User: A glutamate on a helix of my target, a DUF7344 domain-containing protein from Halogeometricum limi, is ringed by hydrogen bonds from an antibody Fv.

Target: MTSPSLQRDAVYGLLGHRIRRAIVVTARAQDVPTPLSEMTSAVANAIAEQTQTATPDGPMRLSRLEVQLHHTHLPKLEMAGVLTYDADAQLVTEFDADELELLSQASDTLEAEFGGATAAE

Starting Fv: VH: QVQLQQSDAELVKPGASVKISCKASGYNFSESAIHWAKQKPEQGLEWIGYINTFTGLIKYNEKFKGKATLTADKSSSTAYMQLNSLTSEDSAVYFCKRHKGDHWGQGTTLTVSS VL: DIQMTQSPASLSVSVGETVTITCRASENIGKYLAWYQQKQGKSPQLLVYAASYLADGVPSRFSGSGSGTQYSLKINSLQSEDFGSYYCQHKKKKPLTFGGGTRLEIK

Modelled complex:
């Protein structure tokens, strides 16, 4: 059984990066399997729409994003049980709807662990 | 090498409770979900639920709410499933499975004597 | 809950034959379907994920297909090590229900 502070730290760790937040936002609209290139394009678009500061296009910017998804962000989400990533095939083969819903709600609203942890002080 | 080692077979009386363990090794336990399944003799597999030690989410098949309780201990890298109010219908082999990859425990046989 | 109807329940065949096992879902599962093989007394092992993709190390004589509510596992040129039980499982939404299983036996 995990403690409330550990659950909060785990969620913050996942949501502490803009790219991972964009993956969570776009994931429920993706068909499986989703090629890495399609995931990259969707994530780039989500970042641009959410922040108004990012430019999602350009081969070099998409290529750098793709490398980050492949080596860092998809594996981190996979280790946490949010999705399944076949690195050899470069395919996201499964999304966990319940884990995504938890992270999406935490990303979009005042998080229960923020209120819970803050209230306990 | 990823391994999931389950506790030994159990023989218990009706009405008792049992706690089956699933000890993980070869990976970072705190960041992977564990699923549980039931298999009765001559019958198929049933998904019981899962626990994700990273997000804290626990989900049960509604059929097993009240029957099964899933917990995990990060310090021992062990997931647990407690089964309550046992009847002969609970006699089965129970498997744990790591969410990532295709790694299963060896199964724990539970026999509830009538 | 999504119900999985798997057929046949058992099948007796000879080495070298081609076998097809089917699963029907009670609603569209969008290719969120896995196939498992289980040998007597052992844990299940993944054969196919996402309806049609072979798991690592699975021989190419295995193939999965289907979409919507209808899915199949095909085994070409059956080998002696292929006898055992087979299960489908959907992964569309919880609970992640299994089909009833198919026992594949030597004729």

What surrounds that glutamate?

Reply: Target Glu99 bonds to heavy-chain Tyr50, Asn52 and Thr55, numbering sequentially along each chain. All structures and binding effects here are computed, not measured.

User: Heavy-chain Gly56 grazes target Gln7, and Leu57 rests against target Asp98 and Glu99. What do Gly56→Arg and Leu57→Glu do?

Reply: Predicted affinity is about the same, so the start remains the baseline, the best design so far. Arg56 meets target Leu6, while Glu57 meets target Gln7 and lies near the like-charged Glu99. The pose shifts, and heavy-chain Tyr50 and Asn52 lose their Glu99 bonds. New bonds to the target backbone at Met79 and Tyr85 may compensate.

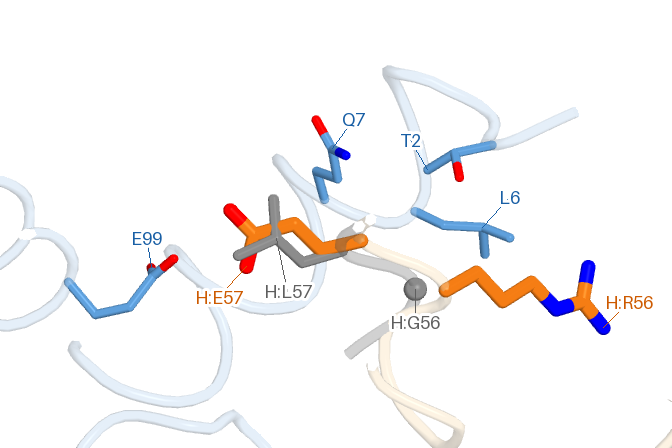
Heavy-chain Gly56→Arg and Leu57→Glu overlaid in the new pose, with old side chains gray, new ones orange, and target Thr2, Leu6, Gln7 and Glu99 blue. In every panel, a dashed line is a polar contact in that particular model; the text follows the consensus of the predictions, so the two can differ.

User: Heavy-chain Phe54 nestles against target Ala10, Leu14 and Ala80, and light-chain Lys94 forms salt bridges with target Asp96 and Asp98. What about Phe54→Val with Lys94→Tyr?

Reply: This mutant's predicted affinity is far lower. Val54 reaches only Ala80, while Tyr94 touches the aspartates and hydrogen-bonds to Asp96. Lost nonpolar contact and lost charge pairing could both contribute.

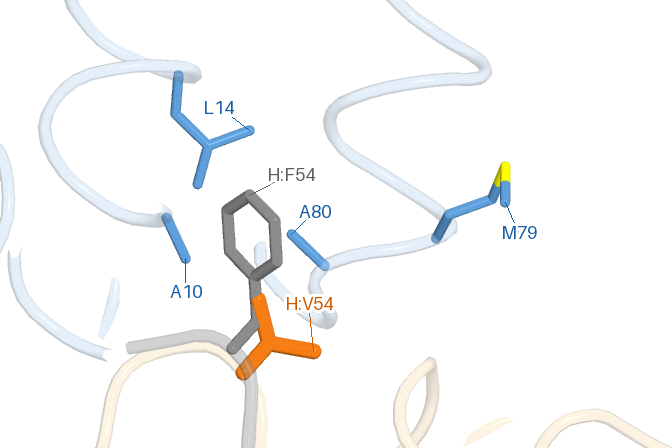
Heavy-chain Phe54→Val beside target Ala10, Leu14, Met79 and Ala80.

User: And heavy-chain Phe54→Ala with light-chain Tyr49→Phe, whose tyrosine lies against target Thr93?

Reply: Predicted affinity is lower. Phe49 keeps Thr93 and adds target Asp86, but Ala54 retains only target Ala80, probably leaving the nonpolar patch underfilled.

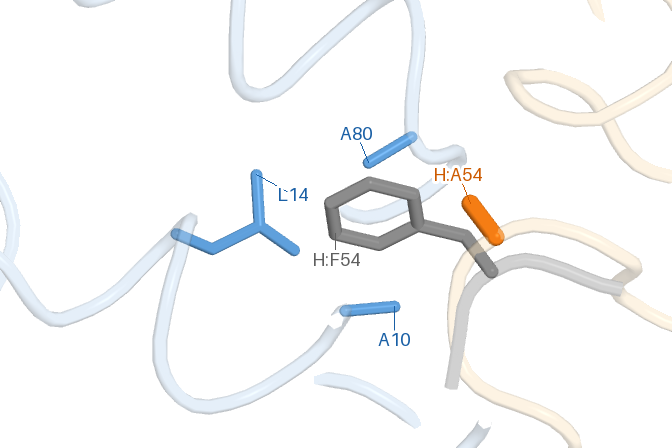
Heavy-chain Phe54→Ala beside target Ala10, Leu14 and Ala80.

User: What if heavy-chain Phe54→Lys, on that patch, accompanies light-chain Lys94→Tyr, by the aspartates?

Reply: Far lower affinity is predicted, with no reliable pose. Plausibly, the swaps put charge on a greasy surface while removing it from an acidic one.

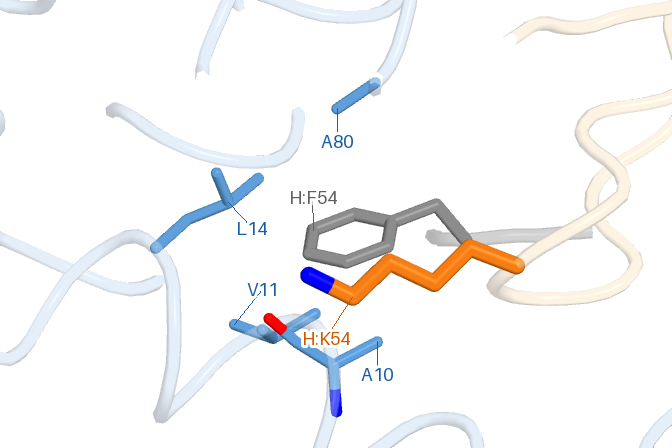
Heavy-chain Phe54→Lys laid onto the baseline pose, with target Ala10, Val11, Leu14 and Ala80.

User: Heavy-chain Asn28 and Ser30, in CDR-H1, make no lasting target contact. How do Asn28→Thr and Ser30→Thr fare?

Reply: Predicted affinity hardly moves, and the baseline stays. Thr30 brushes target Met79, and Thr28 remains free. Elsewhere, light-chain Tyr32 gains target Phe95 and light-chain Lys91 pairs with target Glu94, while heavy-chain Phe54 loses target Leu14. These changes may offset one another.

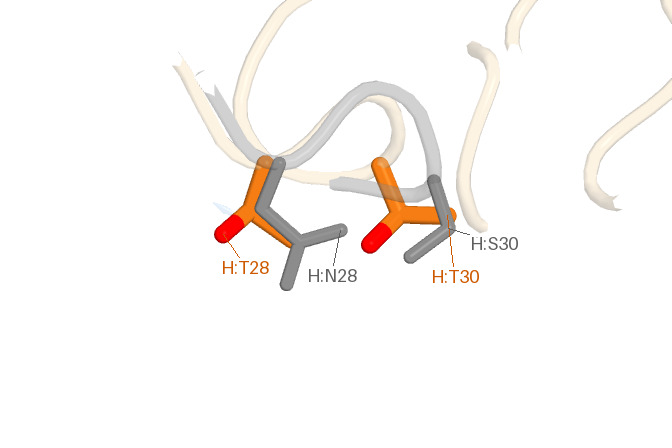
Heavy-chain Asn28→Thr and Ser30→Thr overlaid in the new pose, with no target residue close enough to draw.

User: Heavy-chain Tyr50 and Asn52 bond to target Glu99, and Asn52 also to the backbone of target Ala80. What follows from Tyr50→His and Asn52→Asp?

Reply: Predicted affinity ends up far lower, and the Fv cannot be placed with confidence. Aspartate lacks asparagine's hydrogen-bond donor and would probably repel Glu99, though the histidine may also matter.

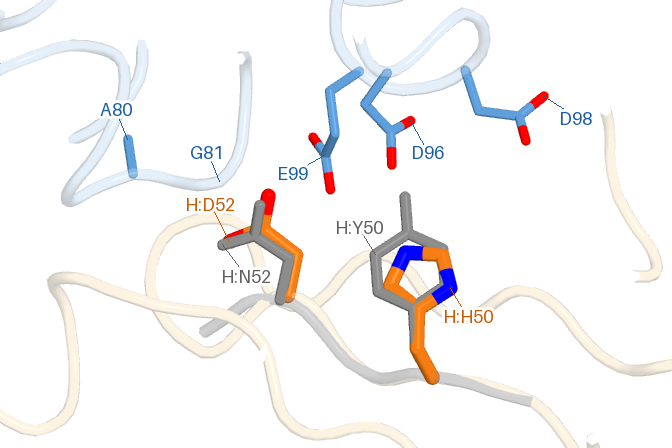
Heavy-chain Tyr50→His and Asn52→Asp laid onto the baseline pose, with target Ala80, Gly81, Asp96, Asp98 and Glu99.

User: How about heavy-chain Asn52→His and Phe54→Tyr, where both originals contact target Ala80?

Reply: The prediction is far lower affinity, without a dependable pose. Histidine may not reproduce the amide's bonding geometry, and tyrosine's hydroxyl may suit the nonpolar patch poorly.

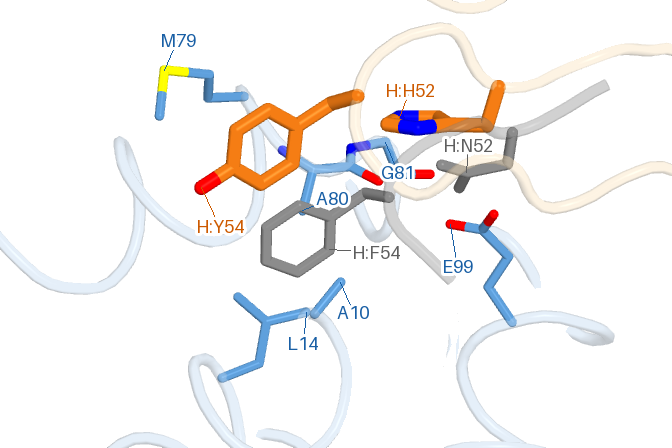
Heavy-chain Asn52→His and Phe54→Tyr near target Ala10, Leu14, Ala80 and Glu99.

User: Light-chain Tyr32 leans on target Val32 and Glu94. What does Tyr32→Phe do alongside heavy-chain Phe54→Asn?

Reply: Together they give far lower predicted affinity and an uncertain pose. A small polar residue on the nonpolar patch is a likely cause, but the lost light-chain hydroxyl cannot be excluded.

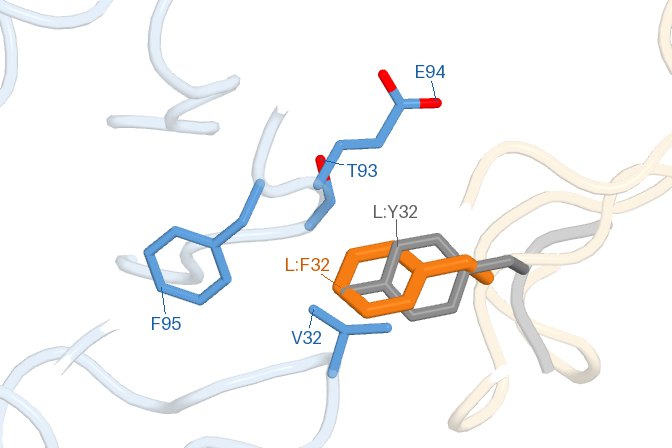
Light-chain Tyr32→Phe near target Val32, Thr93, Glu94 and Phe95.

User: Heavy-chain Lys100, in CDR-H3, forms a salt bridge with target Glu78. What about Lys100→Arg with heavy-chain Phe54→Gly?

Reply: Predicted affinity is far lower, and no trustworthy pose emerges. Arginine preserves the charge, so suspicion falls more on glycine, which removes the ring and loosens the loop.

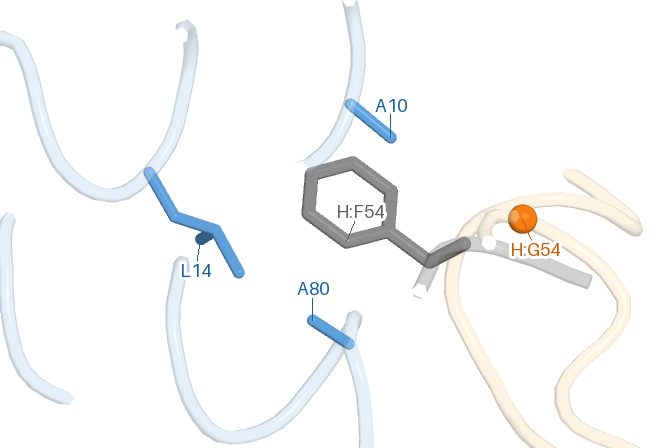
Heavy-chain Phe54→Gly laid onto the baseline pose, with target Ala10, Leu14 and Ala80.

User: Heavy-chain Thr53 has no consistent target partner, unlike the Glu99-bound Asn52 beside it. What comes of Asn52→Trp and Thr53→Ser?

Reply: This mutant has far lower predicted affinity, and its placement is unresolved. Tryptophan is probably too bulky for the space between target Ala80 and Glu99.

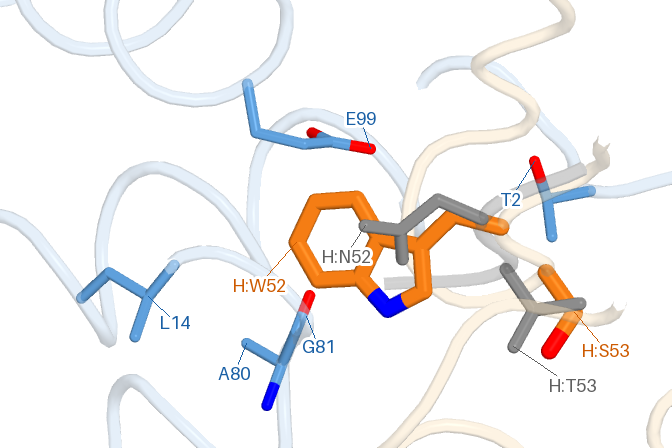
Heavy-chain Asn52→Trp and Thr53→Ser laid onto the baseline pose, with target Thr2, Leu14, Ala80, Gly81 and Glu99.

User: Heavy-chain Glu31 sits against target Met79, while light-chain Leu96 has no stable contact. What do Glu31→Leu and Leu96→Tyr do?

Reply: Predicted affinity is higher, and this mutant becomes the baseline. Leu31 makes no lasting contact, but Tyr96 hydrogen-bonds to target Asp96, and the backbone of light-chain Lys94 gains a bond to target Asp98. Better anchoring of CDR-L3 may explain it, as may removing a negative charge near an acidic site.

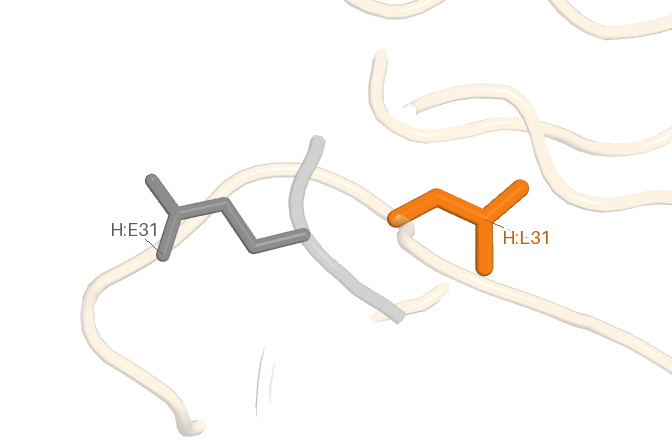
Heavy-chain Glu31→Leu overlaid in the new pose, with no target residue close enough to draw.

User: From there, what about heavy-chain Leu57→Asp and light-chain Lys94→Arg? The leucine touches target Asp98 and Glu99, and the lysine pairs with target Asp96 and Asp98.

Reply: Affinity is predicted to be far lower. Arg94 keeps those salt bridges and adds Glu99, but the pose shifts, Asp57 meets target Ser5, and heavy-chain Tyr50 and Asn52 lose their Glu99 bonds. Charge repulsion may contribute. The earlier Glu57 mutant lost those bonds without a predicted penalty, however, so the explanation is incomplete.

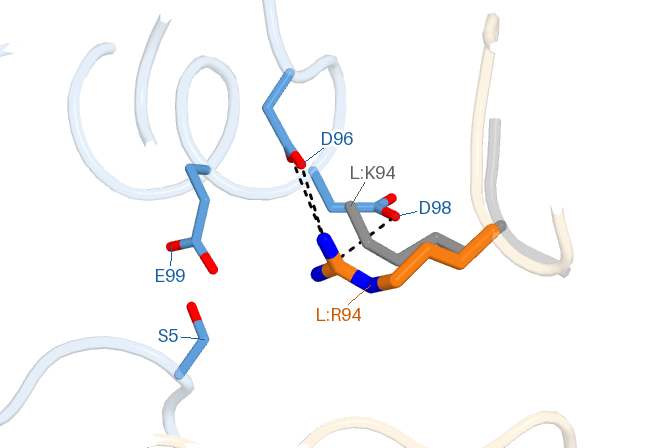
Light-chain Lys94→Arg with target Ser5, Asp96, Asp98 and Glu99.

User: Heavy-chain Lys100 pairs with target Glu78. Light-chain Tyr32 now touches target Val32, Glu94 and Phe95, bonding to Phe95's backbone. What about Lys100→Gly and Tyr32→Asn?

Reply: Predicted affinity comes out higher, so both swaps join the baseline. Gly100 only grazes target Thr84, Asn32 skims target Val32, and heavy-chain Leu57 gains target Leu102. The contacts don't readily explain this gain; smaller side chains perhaps let the Fv settle better.

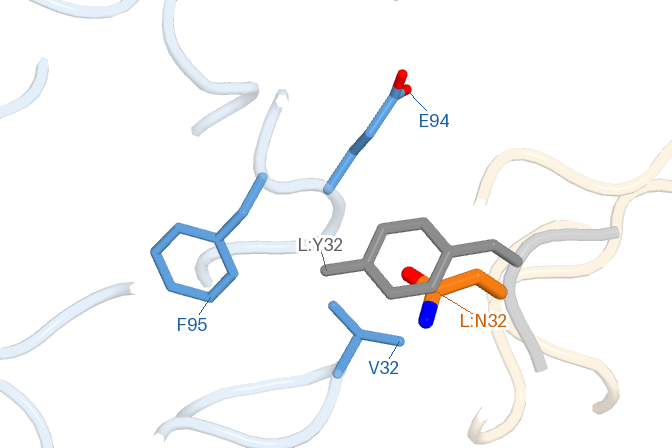
Light-chain Tyr32→Asn near target Val32, Glu94 and Phe95.

User: Heavy-chain Ser30 and Ser32 brush target Met79, and Ser32 also target Gly81. How do Ser30→Thr and Ser32→Ala compare?

Reply: Predicted affinity is essentially unchanged, and neither swap is kept. Thr30 has no firm contact, Ala32 still brushes Met79, and heavy-chain Leu57 loses target Leu102. These serines seem peripheral.

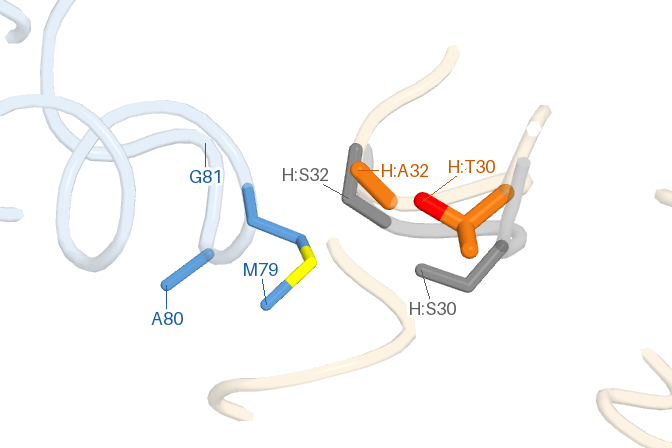
Heavy-chain Ser30→Thr and Ser32→Ala near target Met79, Ala80 and Gly81.

User: Heavy-chain Asn52 still links target Ala80 and Glu99, and light-chain Lys91 forms a salt bridge with target Glu94. What about Asn52→Ser with Lys91→Asn?

Reply: Lower affinity is predicted, so the baseline holds. Ser52 scarcely reaches Glu99, and Asn91 trades the salt bridge for a hydrogen bond. Those losses apparently outweigh new bonds from heavy-chain His99 to target Gly81 and Asp96.

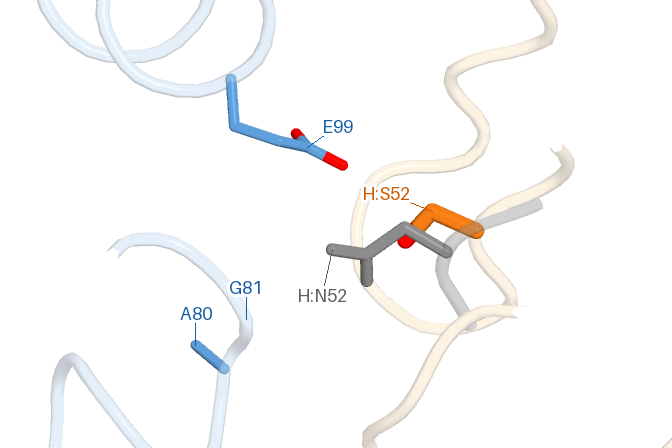
Heavy-chain Asn52→Ser near target Ala80, Gly81 and Glu99.

User: Which design is best overall?

Reply: The one carrying heavy-chain Glu31→Leu and Lys100→Gly with light-chain Tyr32→Asn and Leu96→Tyr. Its predicted affinity is far higher than the start's, and its interface is confidently modelled.

Final Fv: VH: QVQLQQSDAELVKPGASVKISCKASGYNFSLSAIHWAKQKPEQGLEWIGYINTFTGLIKYNEKFKGKATLTADKSSSTAYMQLNSLTSEDSAVYFCKRHGGDHWGQGTTLTVSS VL: DIQMTQSPASLSVSVGETVTITCRASENIGKNLAWYQQKQGKSPQLLVYAASYLADGVPSRFSGSGSGTQYSLKINSLQSEDFGSYYCQHKKKKPYTFGGGTRLEIK

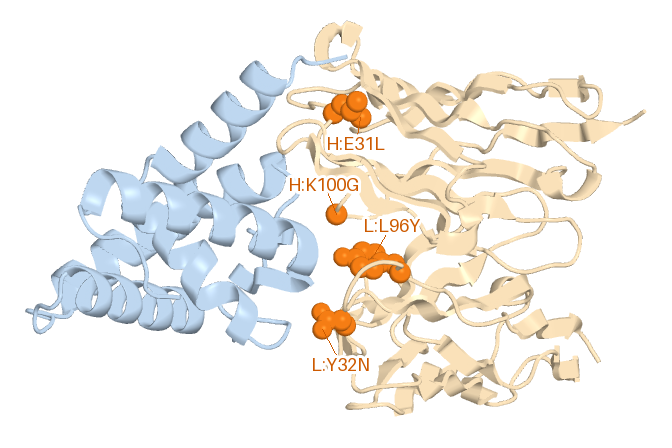
The whole final complex, with the target pale blue, the binder pale orange and side chains that differ from the start as orange spheres.

User: What does this target want from a binder?

Reply: The predictions favor neutral hydrogen-bond donors around target Glu99: heavy-chain Tyr50, Thr55 and Asn52, whose amide also reaches the target backbone. Beside them, they favor nonpolar bulk, with heavy-chain Phe54 on target Ala80 and heavy-chain Leu57 along target Asp98, Glu99 and Leu102. Light-chain Lys91 and Lys94 supply positive charge for target Glu94, Asp96 and Asp98.

Small residues at heavy-chain 100 and light-chain 32 are favored as a pair. So are heavy-chain Leu31 and light-chain Tyr96, although neither is a steady contact in the final model.

The predictions argue against replacing heavy-chain Asn52, heavy-chain Phe54 or light-chain Lys94, even with similar residues. Every mutant that does so has lower predicted affinity, though each carries a second swap that may share the blame.